Scientist: How does a small helical binder cover exposed phenylalanines and a methionine while also satisfying the charges around them? That is the problem posed by this site on a DUF1877 family protein from Pirellulaceae.

The target sequence is: MLGRGYYLALAREHAKRLFGMKEDAELAAFMDELKTAPEMKKSDRVLDIGSVWDPLHRIMTDGELDPSGGDFPESHIVLGGRQLHHGSDFSSILIRPDMVGFVSEALNGLKQIEVRAKFDALPASYTKPRGDKEFAELWLAVQKMRVFFDAAAENLEAVVFTVKYA

The starting minibinder is: MTPTLEDLKAALEALRAVVENSNDDRLRERLLEFLERTRTDDFWKDDDAPNAILELHRYIERKLR

Predicted complex (target, then binder):
Amino acid sequence: MLGRGYYLALAREHAKRLFGMKEDAELAAFMDELKTAPEMKKSDRVLDIGSVWDPLHRIMTDGELDPSGGDFPESHIVLGGRQLHHGSDFSSILIRPDMVGFVSEALNGLKQIEVRAKFDALPASYTKPRGDKEFAELWLAVQKMRVFFDAAAENLEAVVFTVKYA
Amino acid sequence: MTPTLEDLKAALEALRAVVENSNDDRLRERLLEFLERTRTDDFWKDDDAPNAILELHRYIERKLR
């Protein structure tokens, strides 16, 4: 698996613990615990978007896979938030609860025809297939992310994106 | 970028002005919610709080150009 991405929505008490953590190993263990916690699964607080995170970040920013590319709020949809961990094994990125609503609005404002145009126009640095099937998977993920981020914004939750590299 | 206290005060003042003067009800609502958070101790315990304020300010400036 080249890189599989997922989101966690964290209730206030979990977000407070996260903000207090300073050690990468402690953060990694906490993220793994939360991903598999029954309460997270039961409340749909985990969203798996597979490999879609890569082209989506490029589409929302400057066409490249650079966490510092683009501008808030669009840059924060995937990689642009606060880097909790960045390594060869995985990356984790946090969006603060008080910022999630702005990112949610950006997702809700996306237009399919414009996203398709940007997907088709991705630069040569994007080497994966970009046909109708791949776009359909990306757009489905965007629609799931809208529901996910709307709920997180409503509940004043933090959002963490994590990608595990192959 | 490490913001100064004056940079943060200026950014917060600008955001408050947008709340008072914008015709965009949804933007005002979200900015008010954010600004209420900046009045809590918990908001400032996160060492990323200054960056969040500056990022939001840059977005609002860009949006209102």
């Amino acid at each position: 698996m080249l890189g599989r991405g997922y989101y966690l929505a964290l209730a206030r008490e979990h977000a407070k613990r996260l903000f207090g953590m300073k050690e990468d190993a402690e953060l990694a263990a906490f993220m793994d615990e939360l991903k598999t916690a029954p309460e997270m699964k039961k409340s749909d607080r985990v969203l798996d978007i597979g490999s879609v995170w890569d082209p989506l970040h490029r589409i929302m920013t400057d066409g490249e896979l650079d966490p510092s590319g683009g501008d808030f709020p669009e840059s924060h949809i995937v990689l642009g938030g606060r880097q909790l961990h960045h390594g060869s094994d995985f990356s984790s990125i946090l969006i603060r609860p008080d910022m999630v609503g702005f990112v949610s609005e950006a997702l809700n404002g996306l237009k399919q025809i414009e996203v398709r145009a940007k997907f088709d126009a991705l630069p040569a640095s994007y080497t994966k297939p970009r046909g109708d099937k791949e776009f359909a998977e990306l757009w489905l993920a965007v629609q799931k992310m809208r529901v996910f981020f709307d709920a997180a914004a409503e509940n004043l939750e933090a959002v963490v994106f994590t990608v595990k590299y192959a | 970028m490490t913001p100064t206290l004056e940079d943060l005060k200026a950014a917060l003042e600008a955001l408050r002005a947008v709340v008072e003067n914008s015709n965009d009800d949804r933007l005002r609502e979200r900015l008010l919610e954010f600004l209420e958070r900046t009045r809590t101790d918990d908001f400032w315990k996160d060492d990323d709080a200054p960056n969040a304020i500056l990022e939001l300010h840059r977005y609002i400036e860009r949006k209102l150009r």

Colleague: Every structure and binding outcome here is computed rather than measured. In the starting model, binder helices 2 and 4 cover target F72, M99 and F102, while an acidic stretch between those helices faces target K16, R82 and R96. This binder is the current lead, and each design is built on whichever leads at the time.

Scientist: Binder E36 has no lasting contact with the target, and Y59 rests against target F72 and P73. What happens to binding with E36K/Y59F?

Colleague: It is predicted to stay put. F59 keeps both contacts, suggesting that the ring matters more than the hydroxyl. Binder D47 loses its salt bridge to target R82, and neither replacement is kept.

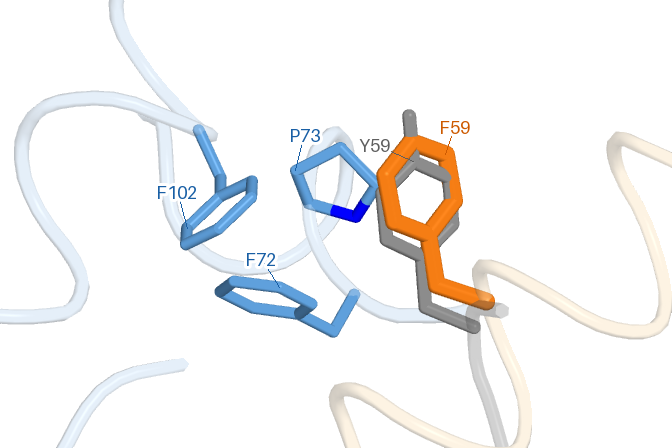
Y59F beside target F72, P73 and F102, with the old side chain gray, the new one orange and target residues blue. Dashes in these pictures mark polar contacts in a single prediction; the text counts only contacts that most of the models share.

Scientist: Binder R26, in helix 2, lies against target E105 and forms a salt bridge with it. True or false: R26K would outperform the current lead.

Colleague: False, the two are predicted to tie, so the lead stands. K26 still touches target E105 without the bridge, which suggests that this charge pair adds little here.

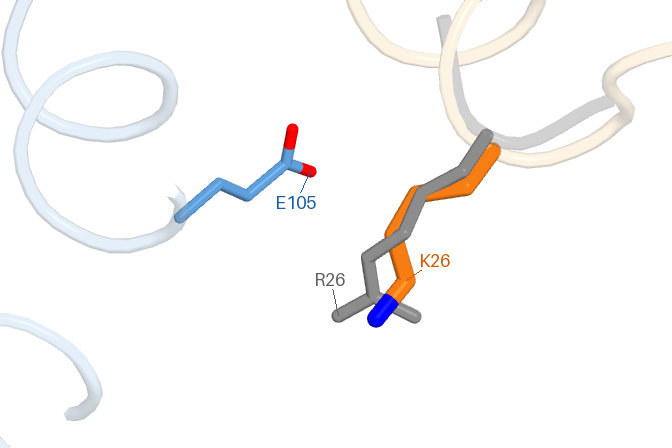
R26K beside target E105.

Scientist: R26Y/F43Y alters that same arginine along with binder F43, which sits in helix 3 against target R96 and D98. Will the binder engage more strongly?

Colleague: No, less strongly, by the prediction. Y26 touches target E105, and Y43 keeps R96 but loses D98. Binder Y59 gains target F102, but neither position 26 nor R30 now bridges to E105. Losing both charge pairs may hurt, though the two replacements cannot be separated.

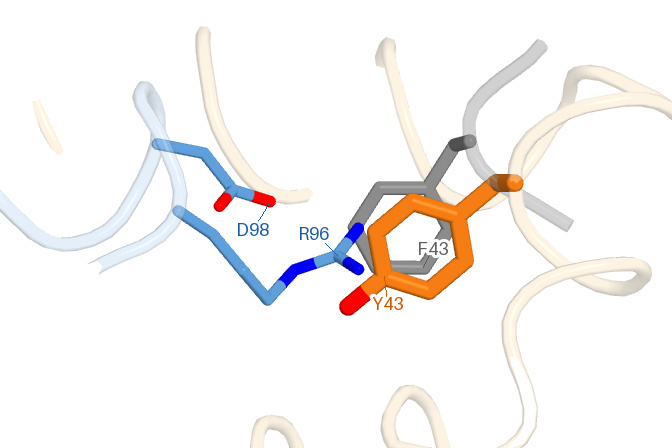
F43Y beside target R96 and D98.

Scientist: Binder F34, in helix 2, covers target D98 and M99, and loop residue D47 pairs with target R82. Is F34L/D47Y better, worse or the same?

Colleague: Far worse, as computed. The binder shifts, with L34 on target F102, and binder R26 leaves E105. Y47 lies against target A15, K16, F19, L94 and R96, with a backbone hydrogen bond to R96. Those new contacts apparently do not make up for disturbing the original fit.

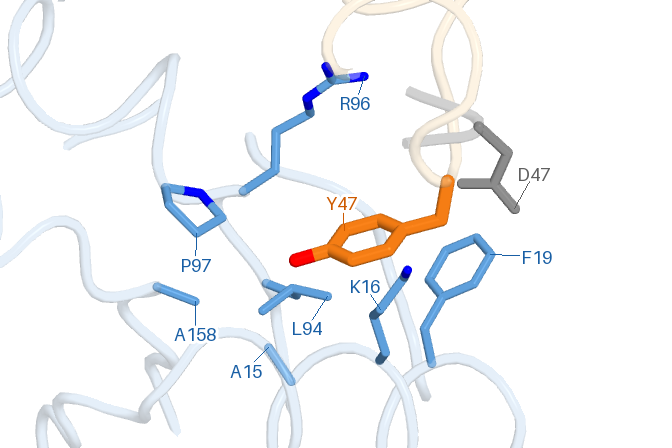
D47Y near target A15, K16, F19, L94 and R96, with the old binder overlaid on the new pose.

Scientist: Binder R30, in helix 2, touches target G101, F102 and E105, hydrogen bonding to the G101 backbone and pairing with E105. R30L/F34V/Y59L replaces it and the rings at 34 and 59. Is that a weaker or stronger partner?

Colleague: Much weaker, the prediction suggests. No reliable bound arrangement emerges, so there are no new contacts to read. Removing two aromatic rings may leave too little packing surface.

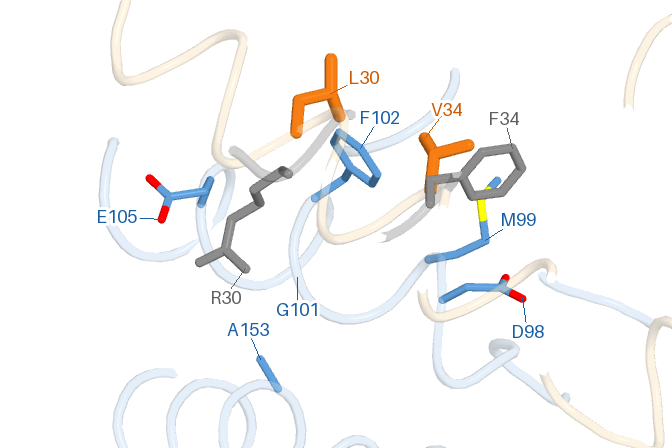
R30L and F34V overlaid on the earlier pose, near target D98, M99, G101, F102 and E105.

Scientist: Binder L56, in helix 4, touches target F102. What happens with F34Y/L56F, which also alters the ring over target D98 and M99?

Colleague: Predicted binding drops sharply, and the binder cannot be placed with confidence. Both replacements add bulk, so crowding is plausible, but either could be responsible.

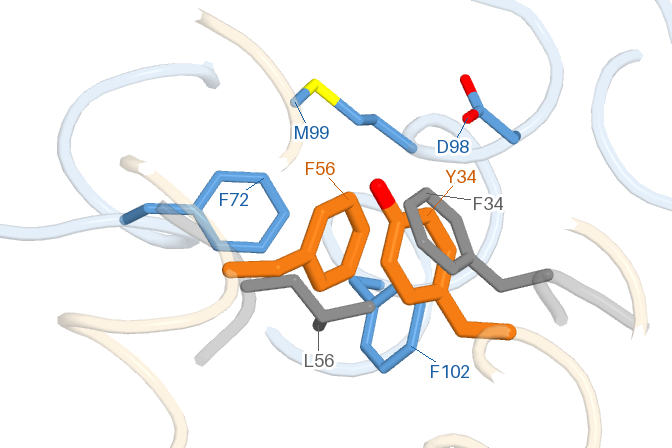
L56F and F34Y with target F72, D98, M99 and F102.

Scientist: Binder R30 and L56 both touch target F102. True or false: R30L/L56V would outperform the current lead.

Colleague: True, it is predicted to, and it becomes the current lead. L30 gives up arginine's polar bonds but still lies against target G101, F102 and E105, while V56 reaches both F72 and F102. Binder F34 trades target M99 for F102, binder E55 picks up M99, and binder D42 gains a salt bridge to target R12. Compact nonpolar side chains may let the helices settle around F102, though the credit belongs to the pair.

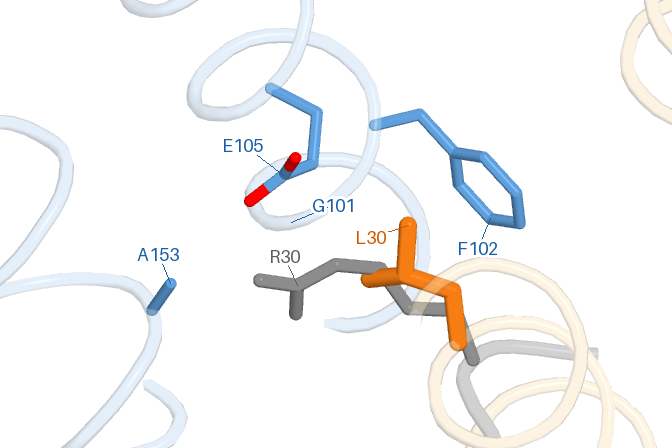
R30L beside target G101, F102, E105 and A153.

Scientist: Binder E55, in helix 4, now touches target F72 and M99. Will E55H let the binder engage more strongly?

Colleague: Yes, more strongly in the model, and H55 joins L30 and V56 in the current lead. It keeps both contacts and adds target H76. A largely neutral ring probably suits these aromatic and nonpolar neighbors better than a carboxylate, which is costly to shield from water.

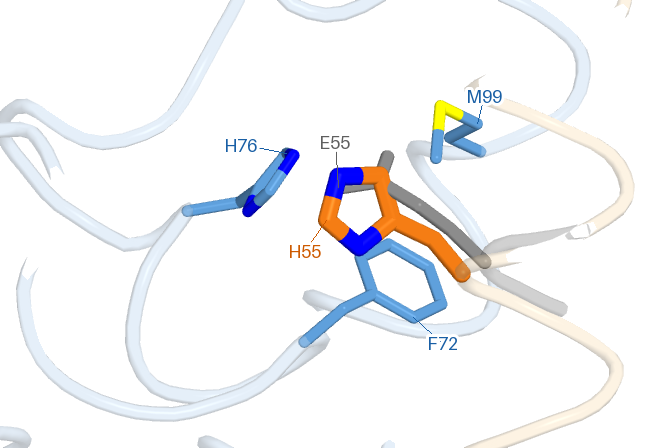
E55H among target F72, H76 and M99.

Scientist: Binder L32 is in helix 2 but makes no consistent target contact. Is L32E better, worse or the same?

Colleague: The same, as predicted, and it is not carried forward. E32 also stays clear of the target, which probably explains why the charge is tolerated.

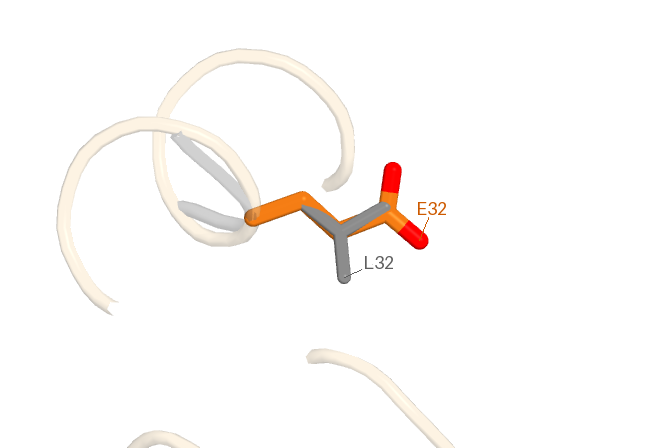
L32E, with no target residue near enough to draw.

Scientist: Binder W44 and K45, in helix 3, have no persistent target contacts, and A49, in helix 4, just grazes target R96. Is W44G/K45D/A49R a weaker or stronger partner?

Colleague: Far weaker, it appears from the computation, which finds no trustworthy complex. Glycine might destabilize helix 3, or R49 might be repelled by target R96, but no single replacement can be blamed.

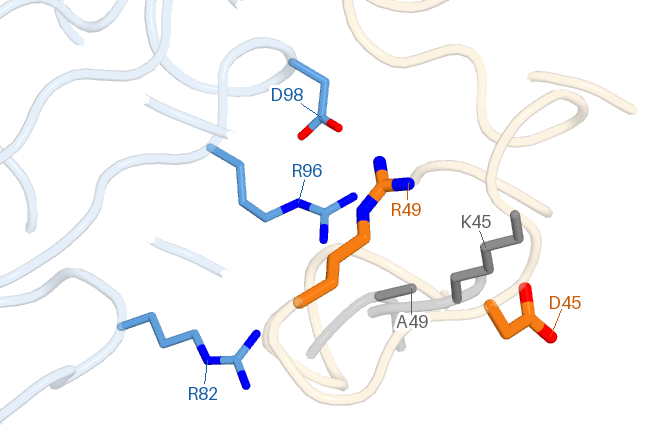
A49R and K45D overlaid on the earlier pose, near target R82, R96 and D98.

Scientist: Binder Y59 now touches target F72, P73 and F102, while the terminal R65 has no regular partner on the target. What happens with Y59F/R65G?

Colleague: Binding is expected to stay put, and the lead is unchanged. F59 keeps the same neighbors and G65 gains none. Again the hydroxyl looks dispensable.

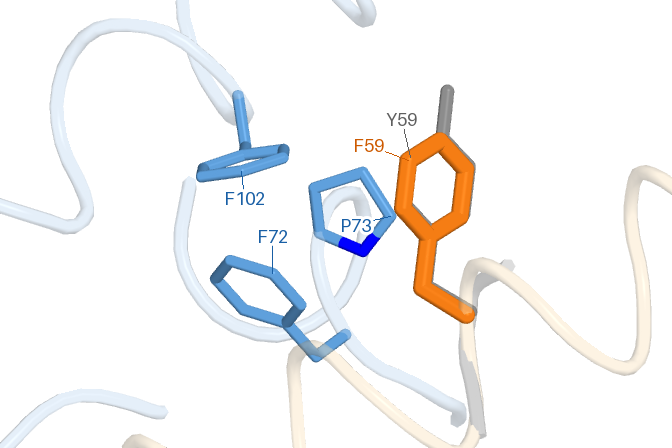
Y59F beside target F72, P73 and F102.

Scientist: Binder L30 covers target G101, F102 and E105, and F34 covers target D98 and F102. True or false: L30T/F34N would outperform the current lead.

Colleague: False, it is predicted to underperform. The pose shifts, leaving T30 with only target E105, while N34 touches G101 and F102 and hydrogen bonds to the G101 backbone. Binder L31 loses F102, and binder R37 moves from target D98 to A153 and L156. Small polar side chains seem a poor substitute for nonpolar cover here.

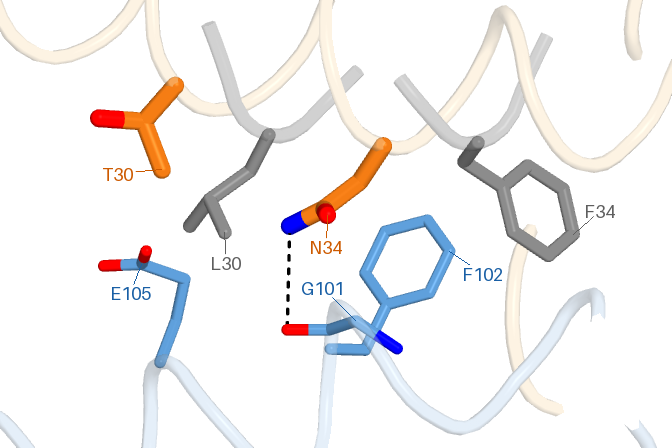
F34N and L30T near target G101, F102 and E105, with the old binder overlaid on the new pose.

Scientist: Binder R62, in helix 4, hydrogen bonds to the backbone of target F72 and pairs with E74. Binder H55 touches target F72, H76 and M99. Will F34M/H55F/R62L, which also removes the ring on target D98 and F102, engage more strongly?

Colleague: No, far less strongly in the prediction. F55 keeps histidine's neighbors, but M34 only brushes target D98, and L62 touches target D71 without arginine's polar bonds. The losses at 34 and 62 are plausible causes, though neither is isolated.

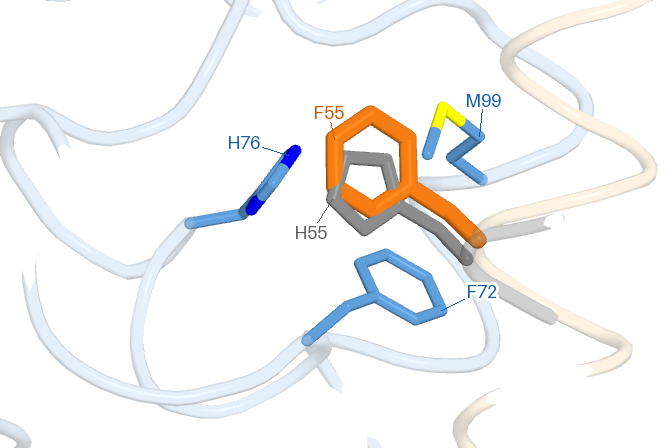
H55F among target F72, H76 and M99.

Scientist: Y59R alone replaces the binder ring lying on target F72, P73 and F102. Is it better, worse or the same?

Colleague: Much worse, as modelled, with no convincing placement of the binder. Since phenylalanine is tolerated there, this patch probably wants an aromatic face, which a flexible, charged side chain supplies poorly.

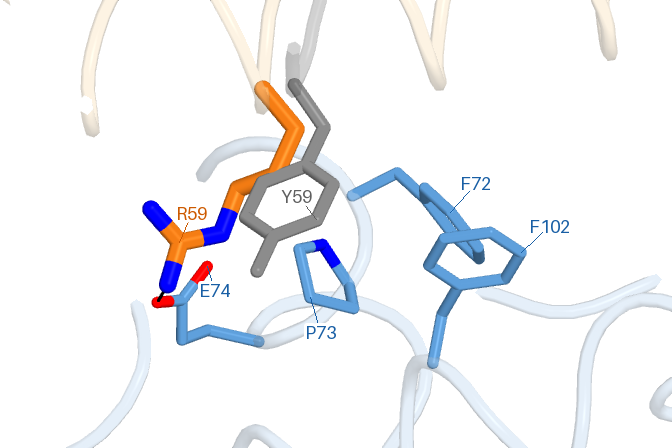
Y59R with target F72, P73, E74 and F102.

Scientist: Binder loop residue D46 forms salt bridges with target R82 and R96. L30P/F34T/D46Y replaces it and two residues covering target F102. Is this a weaker or stronger partner?

Colleague: Far weaker by prediction, and the bound geometry is uncertain. Proline can distort a helix, threonine covers less than phenylalanine, and tyrosine lacks aspartate's charge. Any of these could contribute.

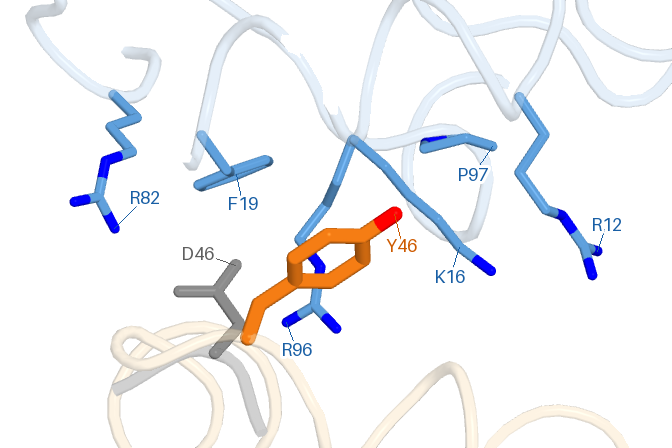
D46Y with target R12, K16, F19, R82 and R96.

Scientist: What happens with R26Y/D46N, given that binder R26 pairs with target E105, and D46 with target R82 and R96?

Colleague: Predicted binding falls steeply, and no dependable pose remains. Asparagine has nearly aspartate's shape, so lost charge between the target arginines is a reasonable suspect. However, R26Y also appears in an earlier design that loses ground.

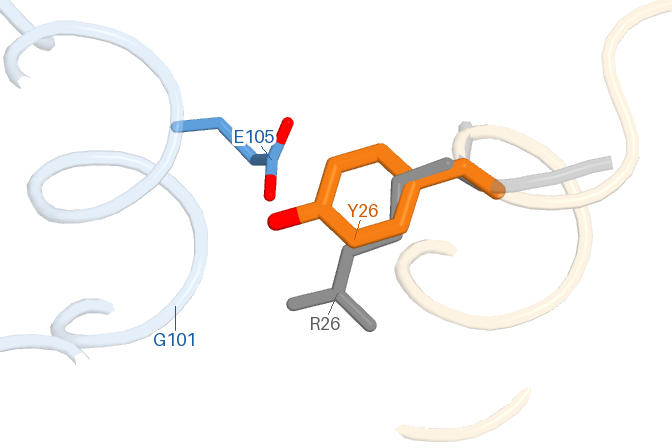
R26Y overlaid on the earlier pose, near target G101 and E105.

Scientist: Binder L31, in helix 2, leans on target F102. True or false: L31R would outperform the current lead.

Colleague: False, it is expected to underperform by a wide margin. R31 still touches target F102 and forms a salt bridge with E105, but the binder sits differently. The original arrangement probably cannot accommodate a charge in leucine's place.

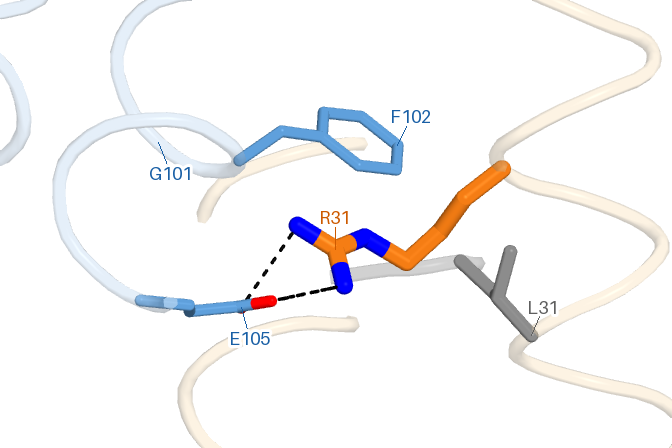
L31R beside target G101, F102 and E105.

Scientist: Binder A52, in helix 4, sits against target R96 and M99. Will A52L let it engage more strongly?

Colleague: No, much less strongly, as computed. L52 keeps both neighbors, but nearby packing rearranges: binder F34 and V56 gain target M99, binder H55 loses it, and F34 loses target D98. The space seems sized for a small side chain.

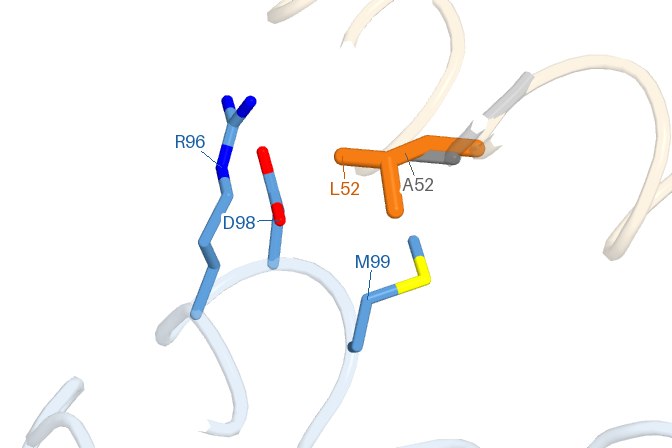
A52L beside target R96, D98 and M99.

Scientist: Binder R26 pairs with target E105, K45 has no lasting target contact, and Y59 lies on target F72, P73 and F102. Is R26K/K45D/Y59F better, worse or the same?

Colleague: Better, by the prediction, and it becomes the current lead. K26 keeps the bridge to target E105, D45 gains one to target K16, and F59 retains P73 and F102. Binder D42 adds packing against target R12, while binder R62 gains target D71 and loses its bridge to E74. R26K and Y59F appear in earlier ties, so the new charge pair at 45 is a plausible explanation, but K45D is never tried alone.

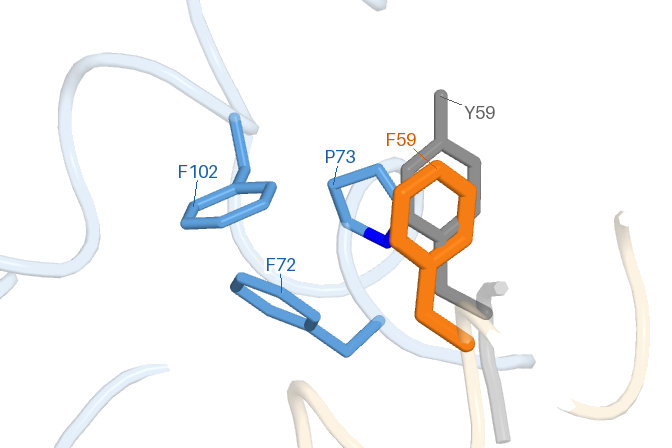
Y59F with target F72, P73 and F102.

Scientist: Which design comes out best overall?

Colleague: That one, carrying R26K/R30L/K45D/E55H/L56V/Y59F. It is predicted to bind far better than the start, with a confidently modelled interface.

Its sequence is: MTPTLEDLKAALEALRAVVENSNDDKLRELLLEFLERTRTDDFWDDDDAPNAILHVHRFIERKLR

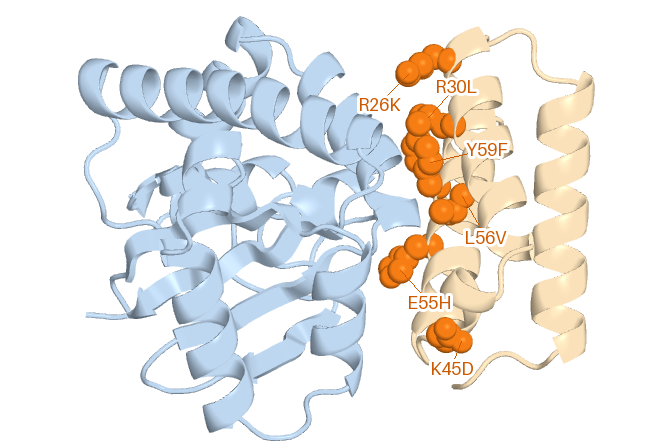
The final complex, with the target pale blue, the binder pale orange and side chains that differ from the start as orange spheres.

Scientist: What does this target want from a binder?

Colleague: The predictions favor close nonpolar cover of target F102, from binder L30, L31, F34, V56 and an aromatic ring at 59. Beside that, they favor histidine at 55 against target F72, H76 and M99, and a small alanine at 52. Around this core they favor complementary charges: binder D42 and D45 toward the target's R12 and K16 patch, D46 and D47 toward its R82 and R96 patch, and lysine or arginine at 26 toward its E105. Binder F43 rests on target R96 and D98, and binder R62 hydrogen bonds to the F72 backbone.

They disfavor arginine at binder position 31 or 59 and leucine's bulk at 52. Every design replacing binder F34 or D46 also fares worse, though always with other replacements, so keeping both is prudent. Avoid gaining a contact at the price of displacing the helices, since each design that adopts an altered pose is predicted to bind more weakly.